The target is a bacterial ABM domain-containing protein: MTSHPSNSVSLHPYFNAHPGKLEAVKASLPAFISKTATERKNLYYDFTINGDNLFCREAYVDAEGLLEHLTNVGPMLQELLTIADLTRLEVHGPATELDKLRDALAPFNPVWFVYQSGVER

The starting design is a 64-residue minibinder: QKTFGERLVDSFVKQERRYRAYRAAGDEELRPEQARAGRTLYVFSSFMPGNEDLQRQVAEQLAQ

The two are predicted to dock like this:
């Protein structure tokens, strides 16, 4: 069975490295990965790059998993934001789970995508 | 356009005022709304280590 759990949420952050900072940004990624690897509710967590733009493909079994992730990586994320801009953040998931995240993610000014339909396996 | 730091301060102050208002209502047990505000504050506190300016801004706004 490869379906997404019914409560899963995904986060879609778009970062742009400051001029001259791309290598420092890339050097910080192993620490993010090591921290996230300890999270039992993380479903996947992969960084991708296009030039100076960094993206993370990440998902969690529910809203609590995402909140735990933010707490787990919060200090490192604050440090990353001194050398890169978060140019866009999308949060996708069922309305009930997104409602649990609105206050905690408000500082990131996200765009919310409420689950509509999908393939169930 | 507000920066992330400014939005974090605004959000923290908002949640702290909500948390205090629920407790001031005299309810000895945490209500779901108070618990959610507390949970949110815990998340925000993870962004505060080593950032004394951000902590000071929060304290100043709460004193008003």
């Amino acid at each position: 069975m490869t379906s997404h759990p019914s409560n899963s949420v995904s986060l879609h952050p778009y970062f742009n490295a400051h001029p001259g900072k791309l290598e420092a940004v890339k050097a910080s990624l192993p620490a993010f990965i090591s921290k996230t690897a300890t999270e039992r509710k993380n479903l996947y967590y992969d960084f991708t790059i296009n030039g100076d733009n960094l993206f993370c493909r990440e998902a969690y079994v529910d809203a609590e998993g995402l909140l735990e992730h933010l707490t787990n990586v919060g200090p490192m994320l604050q440090e990353l934001l001194t050398i890169a801009d978060l140019t866009r953040l999308e949060v996708h998931g069922p309305a009930t789970e997104l409602d649990k995240l609105r206050d905690a993610l408000a500082p990131f000014n996200p765009v919310w995508f409420v689950y509509q339909s999908g393939v169930e396996r | 356009q507000k920066t992330f730091g400014e939005r974090l301060v605004d959000s923290f102050v908002k949640q702290e005022r909500r948390y205090r208002a629920y407790r001031a209502a005299g309810d000895e047990e945490l209500r779901p709304e108070q618990a959610r505000a507390g949970r949110t504050l815990y998340v925000f506190s993870s962004f505060m280590p080593g950032n004394e300016d951000l902590q000071r801004q929060v304290a100043e706004q709460l004193a008003q």

The site has two mostly helical stretches. One runs from target Glu64 to Leu81 and offers several leucines around Gly74. The other runs from Lys100 to Asn109, with charged Asp103 beside nonpolar Ala104, Pro107 and Phe108. Binder helix 1 lies along target Pro107 and Asp103, while helix 2 spans both stretches.

Every verdict on binding is a prediction from a modeled interface, with structures and outcomes alike computed rather than measured. Each design is built from and compared with the best so far, called the template.

## Design 1: position 49

Binder proline 49, a loop residue that only grazes target Gln78, changes to glutamate. The design scores above the template and replaces it. Glu49 rests against target Pro75, and binder Phe47 gains contact with target Leu70. Removing proline's backbone constraint may let the loop settle better.

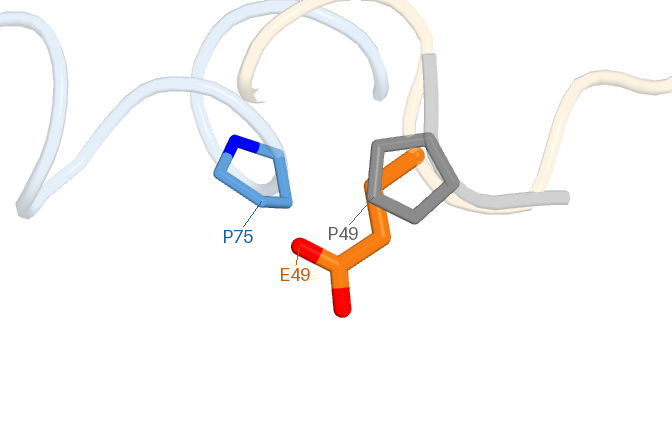
Proline 49 to glutamate near target Pro75, with the old side chain gray, the new one orange and target residues blue. Throughout, dashed lines are the polar contacts of just the one model drawn; the description keeps to bonds found in a majority of the models.

## Design 2: position 47

In helix 2, phenylalanine 47 becomes leucine; its ring lies against target Leu70, Gly74, Leu77 and Phe108. This scores above the template and is carried forward. Leucine keeps all those partners except Leu70, suggesting that a smaller, branched side chain fits this nonpolar patch more comfortably.

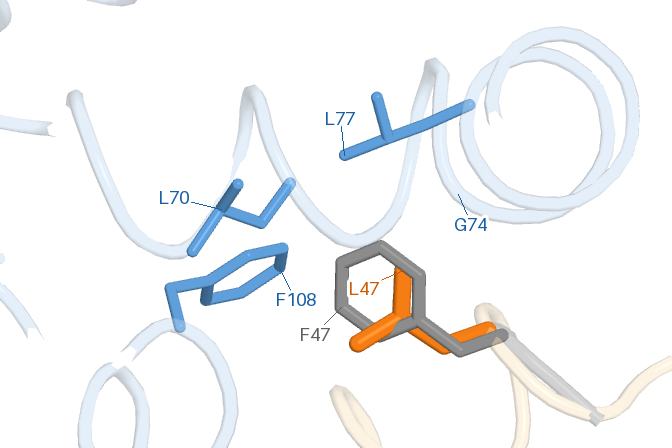
Phenylalanine 47 to leucine, with target Leu70, Gly74, Leu77 and Phe108.

## Design 3: position 44

Phenylalanine 44, which covers target Ala104 and Pro107 from helix 2, changes to histidine. The result scores below the template. His44 retains both contacts and hydrogen-bonds to the Ala104 backbone, but that probably does not repay placing a polar ring against a nonpolar surface.

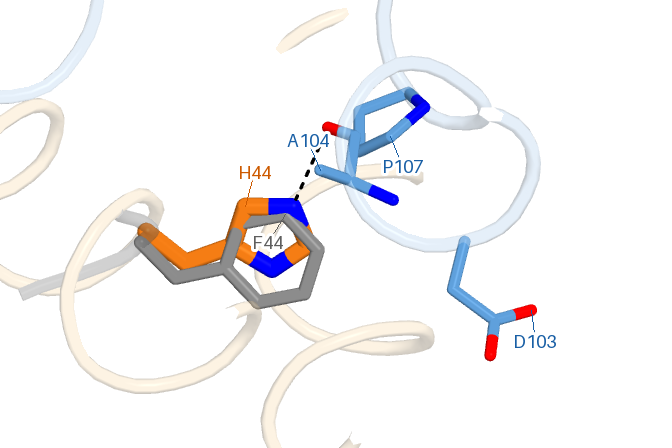
Phenylalanine 44 to histidine, with target Asp103, Ala104 and Pro107.

## Design 4: position 15

The mutation is glutamine 15 to arginine, where helix 1 hydrogen-bonds to target Asp103. It scores far below the template. Arg15 forms a salt bridge with Asp103, but binder Arg18 loses its own, and binder Ser11 leaves target Pro107. The new arginine seems to compete for an acid that already has a partner.

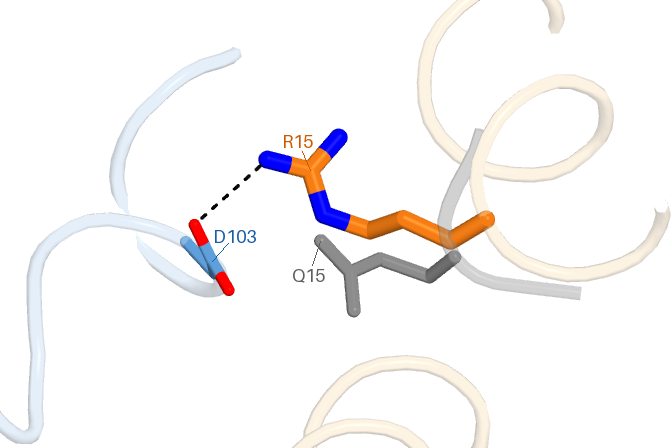
Glutamine 15 to arginine, beside target Asp103.

## Design 5: position 11

Serine 11, touching target Pro107 from helix 1, becomes phenylalanine. This design falls far below the template. The ring reaches target Ala106 as well as Pro107, while binder Gln15 loses its packing against target Asp103. Extra bulk here may wedge the helix away.

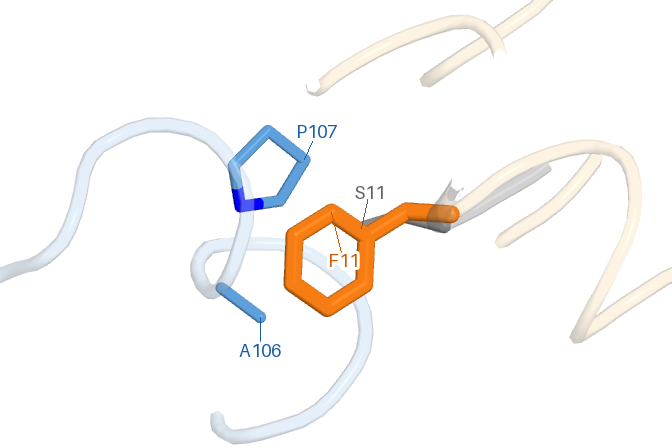
Serine 11 to phenylalanine, with target Ala106 and Pro107.

## Design 6: positions 4 and 8

Helix 1 takes two mutations, phenylalanine 4 to tyrosine and leucine 8 to asparagine. Both original residues touch target Pro107, and Phe4 also meets target Leu81 and Phe108. The pair scores far below the template, and the binder cannot be placed reliably. Added polarity plausibly disrupts a hydrophobic cluster, though neither mutation can be singled out.

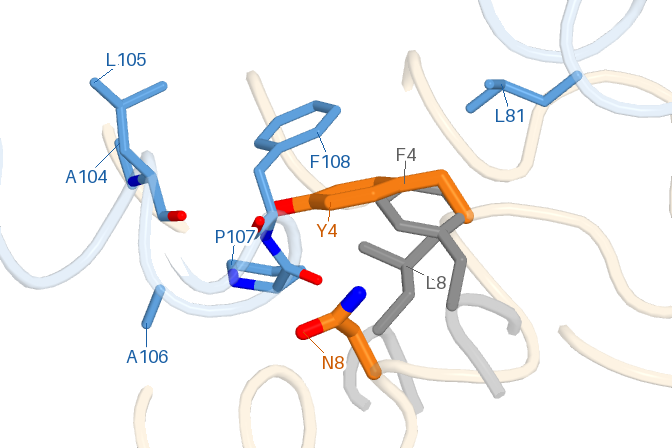
Phenylalanine 4 to tyrosine and leucine 8 to asparagine, overlaid on the template's pose near target Leu81, Pro107 and Phe108.

## Design 7: positions 15 and 46

Glutamine 15, hydrogen-bonded to target Asp103, becomes valine, and serine 46, touching target Thr71 from helix 2, becomes glutamine. The design scores about level with the template, which stays. Both residues keep their neighbors, although valine cannot make the hydrogen bond. Binder Arg36 and Arg39 gain packing against target Lys100 and Glu64, respectively, perhaps compensating.

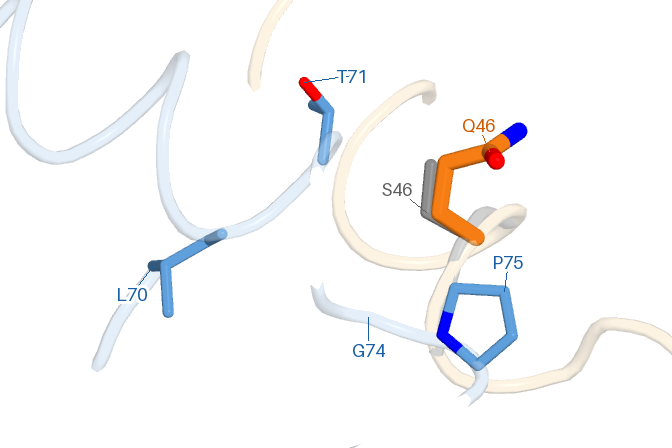
Serine 46 to glutamine, with target Leu70, Thr71, Gly74 and Pro75.

## Design 8: position 51

Loop asparagine 51, in marginal contact with target Gln78, changes to serine. The score hardly moves, and the template stands. Ser51 has no consistent target partner, so this position probably contributes little.

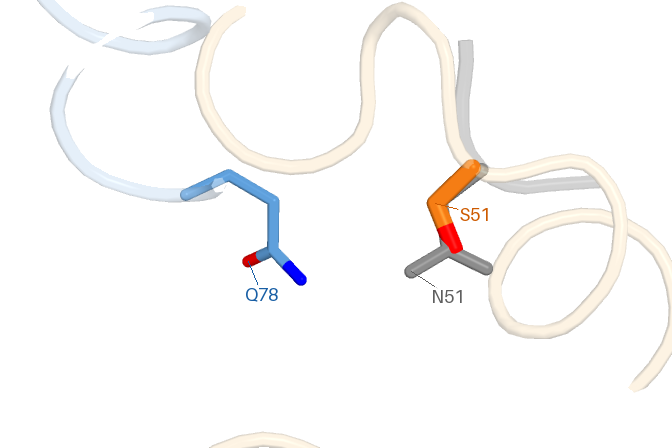
Asparagine 51 to serine, near target Gln78.

## Design 9: positions 7 and 47

Arginine 7 and leucine 47 both become methionine. Arg7, in helix 1, touches target Pro107 and hydrogen-bonds to its backbone; Leu47 meets target Gly74, Leu77 and Phe108. Together the mutations score below the template. Met7 keeps the contact without the hydrogen bond, Met47 trades target Leu77 for Leu70, and binder Glu49 leaves target Pro75. Either mutation could be responsible.

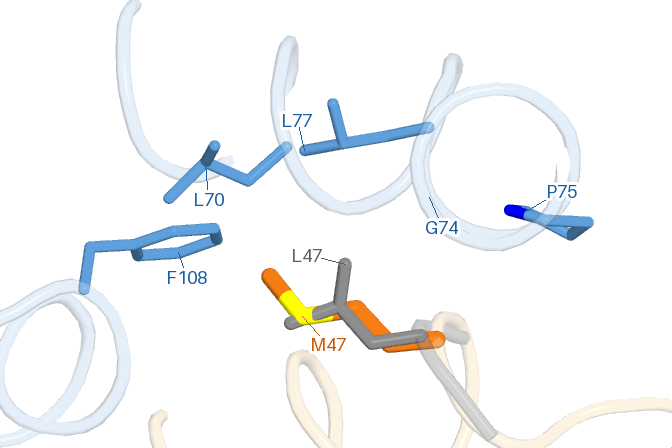
Leucine 47 to methionine, with target Leu70, Gly74, Leu77 and Phe108.

## Design 10: position 46

Serine 46, against target Thr71, now changes to glutamine alone. This roughly ties the template and is not kept. Gln46 still touches Thr71, so the longer polar side chain appears to fit without adding anything useful.

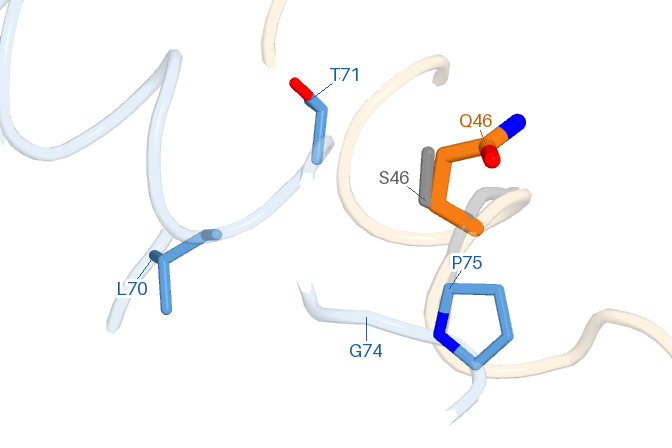
Serine 46 to glutamine, near target Thr71 and Gly74.

## Design 11: positions 15 and 36

Glutamine 15 to valine is paired with arginine 36 to leucine. Gln15 hydrogen-bonds to target Asp103, while Arg36, in helix 2, has no stable target contact. The design scores above the template, and both mutations are carried forward.

Val15 rests against Asp103 and Leu36 against target Lys100. Binder Lys14 gains a salt bridge to Asp103, binder Arg39 packs against target Glu64, and binder Ser46 hydrogen-bonds to the backbone of target Thr71. Since valine looks neutral from designs 7 and 10, leucine meeting lysine's hydrocarbon stem may explain the gain, but Leu36 is not tested alone.

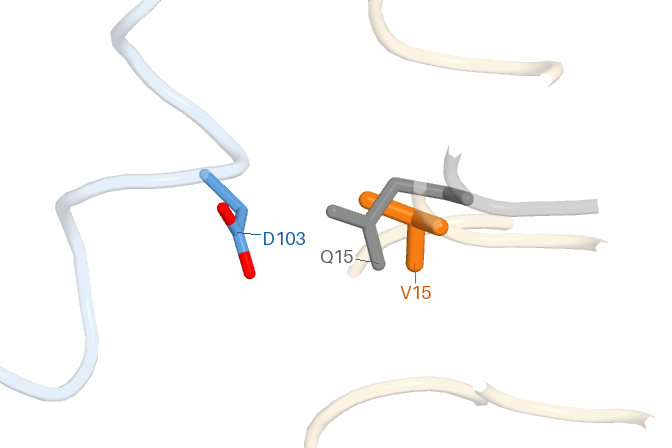
Glutamine 15 to valine, beside target Asp103.

## Design 12: positions 40 and 54

Threonine 40, touching target Asp103 and Ala104 from helix 2, becomes tyrosine, and leucine 54, brushing target Gln78 from helix 3, becomes serine. The score drops far below the template's. Tyr40 adds contacts with target Leu67 and Lys100, including a hydrogen bond to the Lys100 backbone, but binder Val15 loses Asp103 and Ser54 has no lasting contact. Tyrosine may crowd the interface, or serine may loosen the binder's fold.

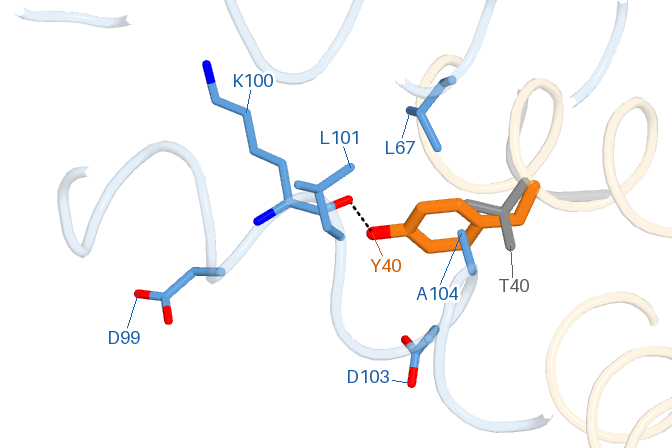
Threonine 40 to tyrosine, with target Leu67, Lys100, Asp103 and Ala104.

## Design 13: positions 7 and 51

Arginine 7, hydrogen-bonded to the backbone of target Pro107, changes to valine, and asparagine 51, skimming target Gln78, changes to threonine. This combination scores below the template. Val7 touches Pro107 and Thr51 touches Gln78, but the hydrogen bond disappears, as does binder Ser11's contact with Pro107. Given the tolerance at position 51 in design 8, losing arginine is the likelier cause, though unproven.

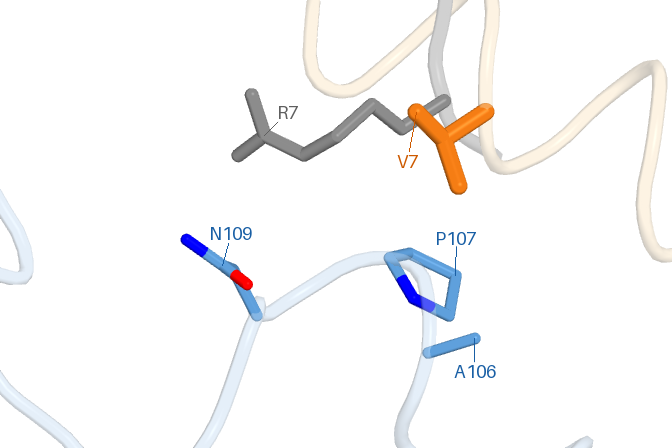
Arginine 7 to valine, with target Ala106, Pro107 and Asn109.

## Design 14: positions 11 and 49

The mutations are serine 11 to alanine and glutamate 49 to proline, at residues touching target Pro107 and Pro75, respectively. The design lands far below the template. Modeling yields no dependable arrangement of the complex, so contacts cannot explain the drop or apportion it.

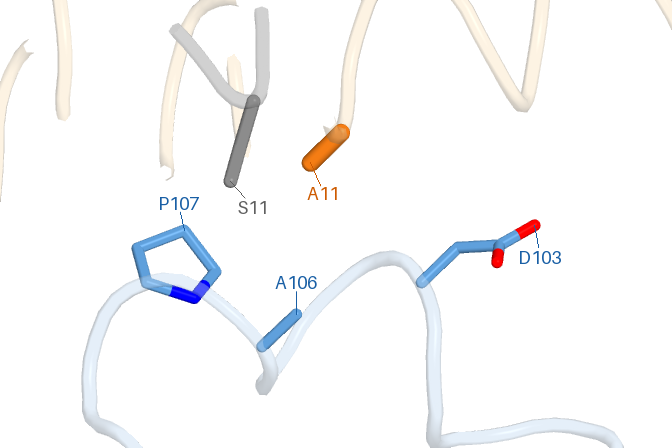
Serine 11 to alanine, with target Asp103, Ala106 and Pro107.

## Design 15: position 39

Arginine 39 in helix 2, salt-bridged to target Glu64, becomes lysine. It scores about the same as the template, so arginine stays. Lysine preserves the bridge, suggesting that either positive side chain serves. New contacts elsewhere, including hydrogen bonds to target Thr71 and Gly74, bring no evident benefit.

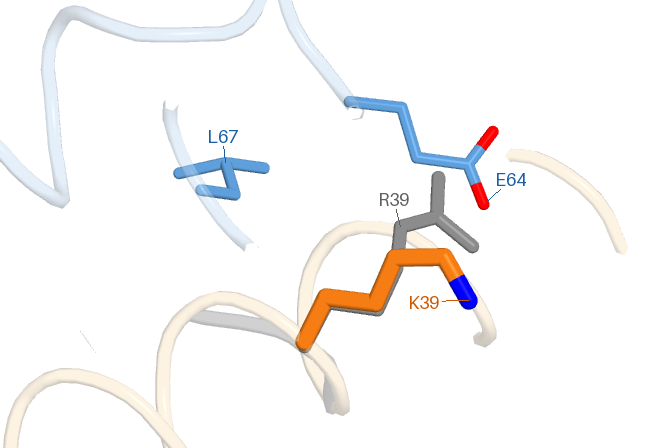
Arginine 39 to lysine, with target Glu64 and Leu67.

## Design 16: position 49

Glutamate 49, against target Pro75, returns to proline on its own. The reversal scores below the template. Proline also touches Pro75, but binder Ser46 loses its hydrogen bond to target Thr71, consistent with a constrained loop disturbing the end of helix 2. The larger drop in design 14 suggests that alanine 11 carries its own cost.

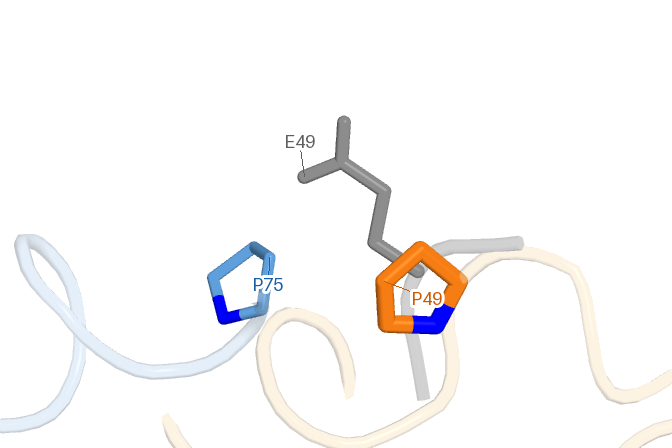
Glutamate 49 to proline, beside target Pro75.

## Design 17: positions 7 and 43

Arginine 7, hydrogen-bonded to target Pro107, and valine 43, touching target Leu67 and Leu70 from helix 2, both become tryptophan. The pair comes in below the template. Trp7 touches Pro107 without the hydrogen bond. Trp43 keeps Leu70, leaves Leu67, reaches target Phe108 and hydrogen-bonds to the backbone of target Ala104.

Meanwhile, binder Leu47 shifts from target Gly74 to Gln78, binder Phe4 loses target Leu81, and the salt bridge to target Glu64 breaks. One or both large rings probably displace their neighbors.

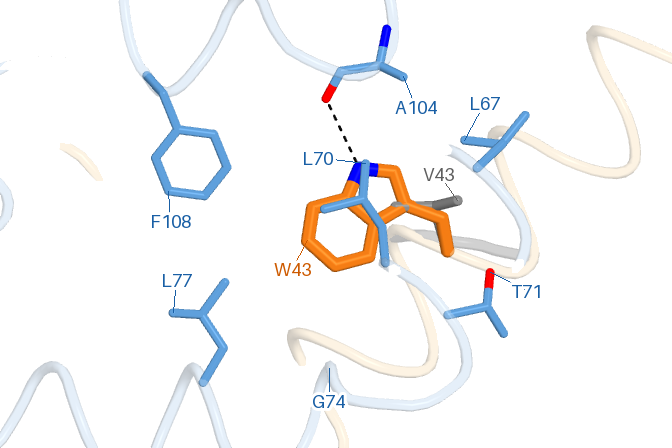
Valine 43 to tryptophan, with target Leu67, Leu70, Ala104 and Phe108.

## Design 18: position 49

Glutamate 49, resting on target Pro75, changes to tyrosine. The design scores on a par with the template, which is retained. Tyr49 keeps Pro75, binder residues 47 and 49 gain backbone hydrogen bonds with target Gln78, and binder Arg7 reaches target Asn109. Avoiding proline here seems to matter more than carrying a charge.

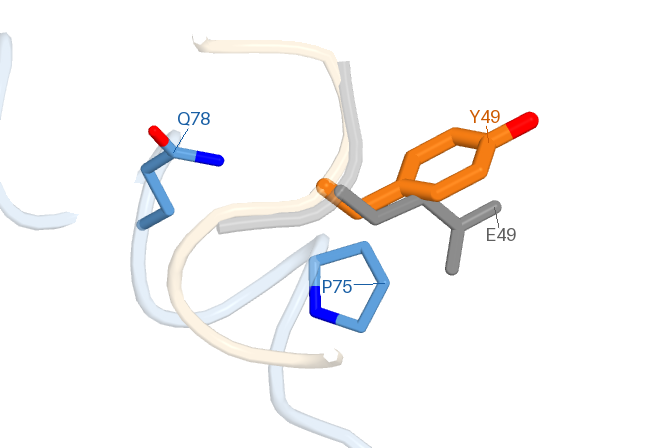
Glutamate 49 to tyrosine, with target Pro75 and Gln78.

## Design 19: position 44

Phenylalanine 44 to histidine is repeated on the current template, where the ring still covers target Ala104 and Pro107. Again it scores below the template. His44 hydrogen-bonds to the backbones of target Asp103 and Ala104 but loses Pro107, while binder Ser11 also bonds to the Asp103 backbone. Both histidine designs suggest that nonpolar coverage is worth more here than hydrogen bonds.

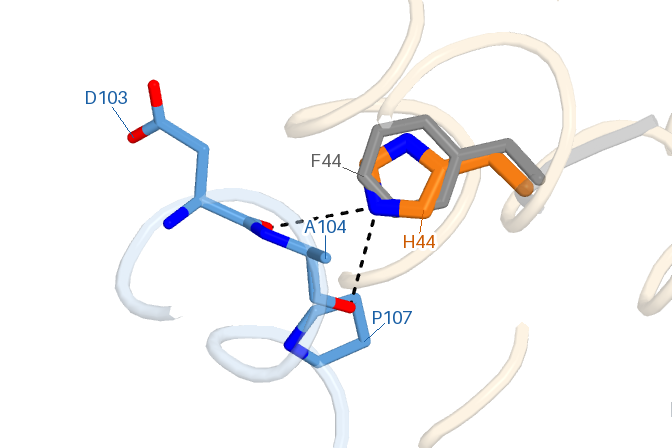
Phenylalanine 44 to histidine, near target Asp103, Ala104 and Pro107.

## The final design and what the target wants

Design 11 is the best overall and scores far above the start, with a confidently predicted interface. It carries glutamine 15 to valine, arginine 36 to leucine, phenylalanine 47 to leucine and proline 49 to glutamate.

Its sequence is: QKTFGERLVDSFVKVERRYRAYRAAGDEELRPEQALAGRTLYVFSSLMEGNEDLQRQVAEQLAQ

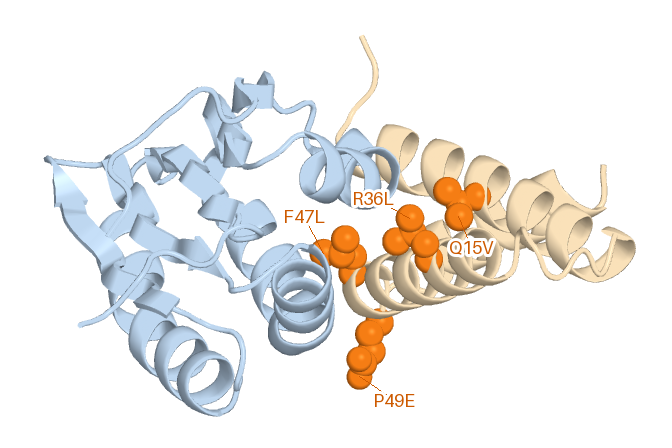
The final complex, with the target pale blue, the binder pale orange and side chains that differ from the start as orange spheres.

The predictions favor a closely fitted nonpolar center. Binder Phe4, Leu8 and Phe44 surround target Pro107, binder Val43 meets target Leu67 and Leu70, and leucine suits position 47 better than phenylalanine. Small residues, Ser11 and Thr40, appear to suit the positions facing target Pro107 and Ala104.

Around that center, the models favor binder Arg7 bonding to the backbone of target Pro107, arginine or lysine at 39 facing target Glu64, and binder Lys14 and Arg18 pairing with target Asp103. Binder Val15 and Leu36 are favored together, while position 49 accepts glutamate or tyrosine.

The predictions argue against histidine at 44, arginine at 15, phenylalanine at 11 and proline at 49. With less certainty, because the mutations come in pairs, they also disfavor added polarity at 4 and 8, alanine at 11, replacing Arg7, and large rings at 40 and 43. Throughout the series, a new contact tends not to help when it displaces existing ones.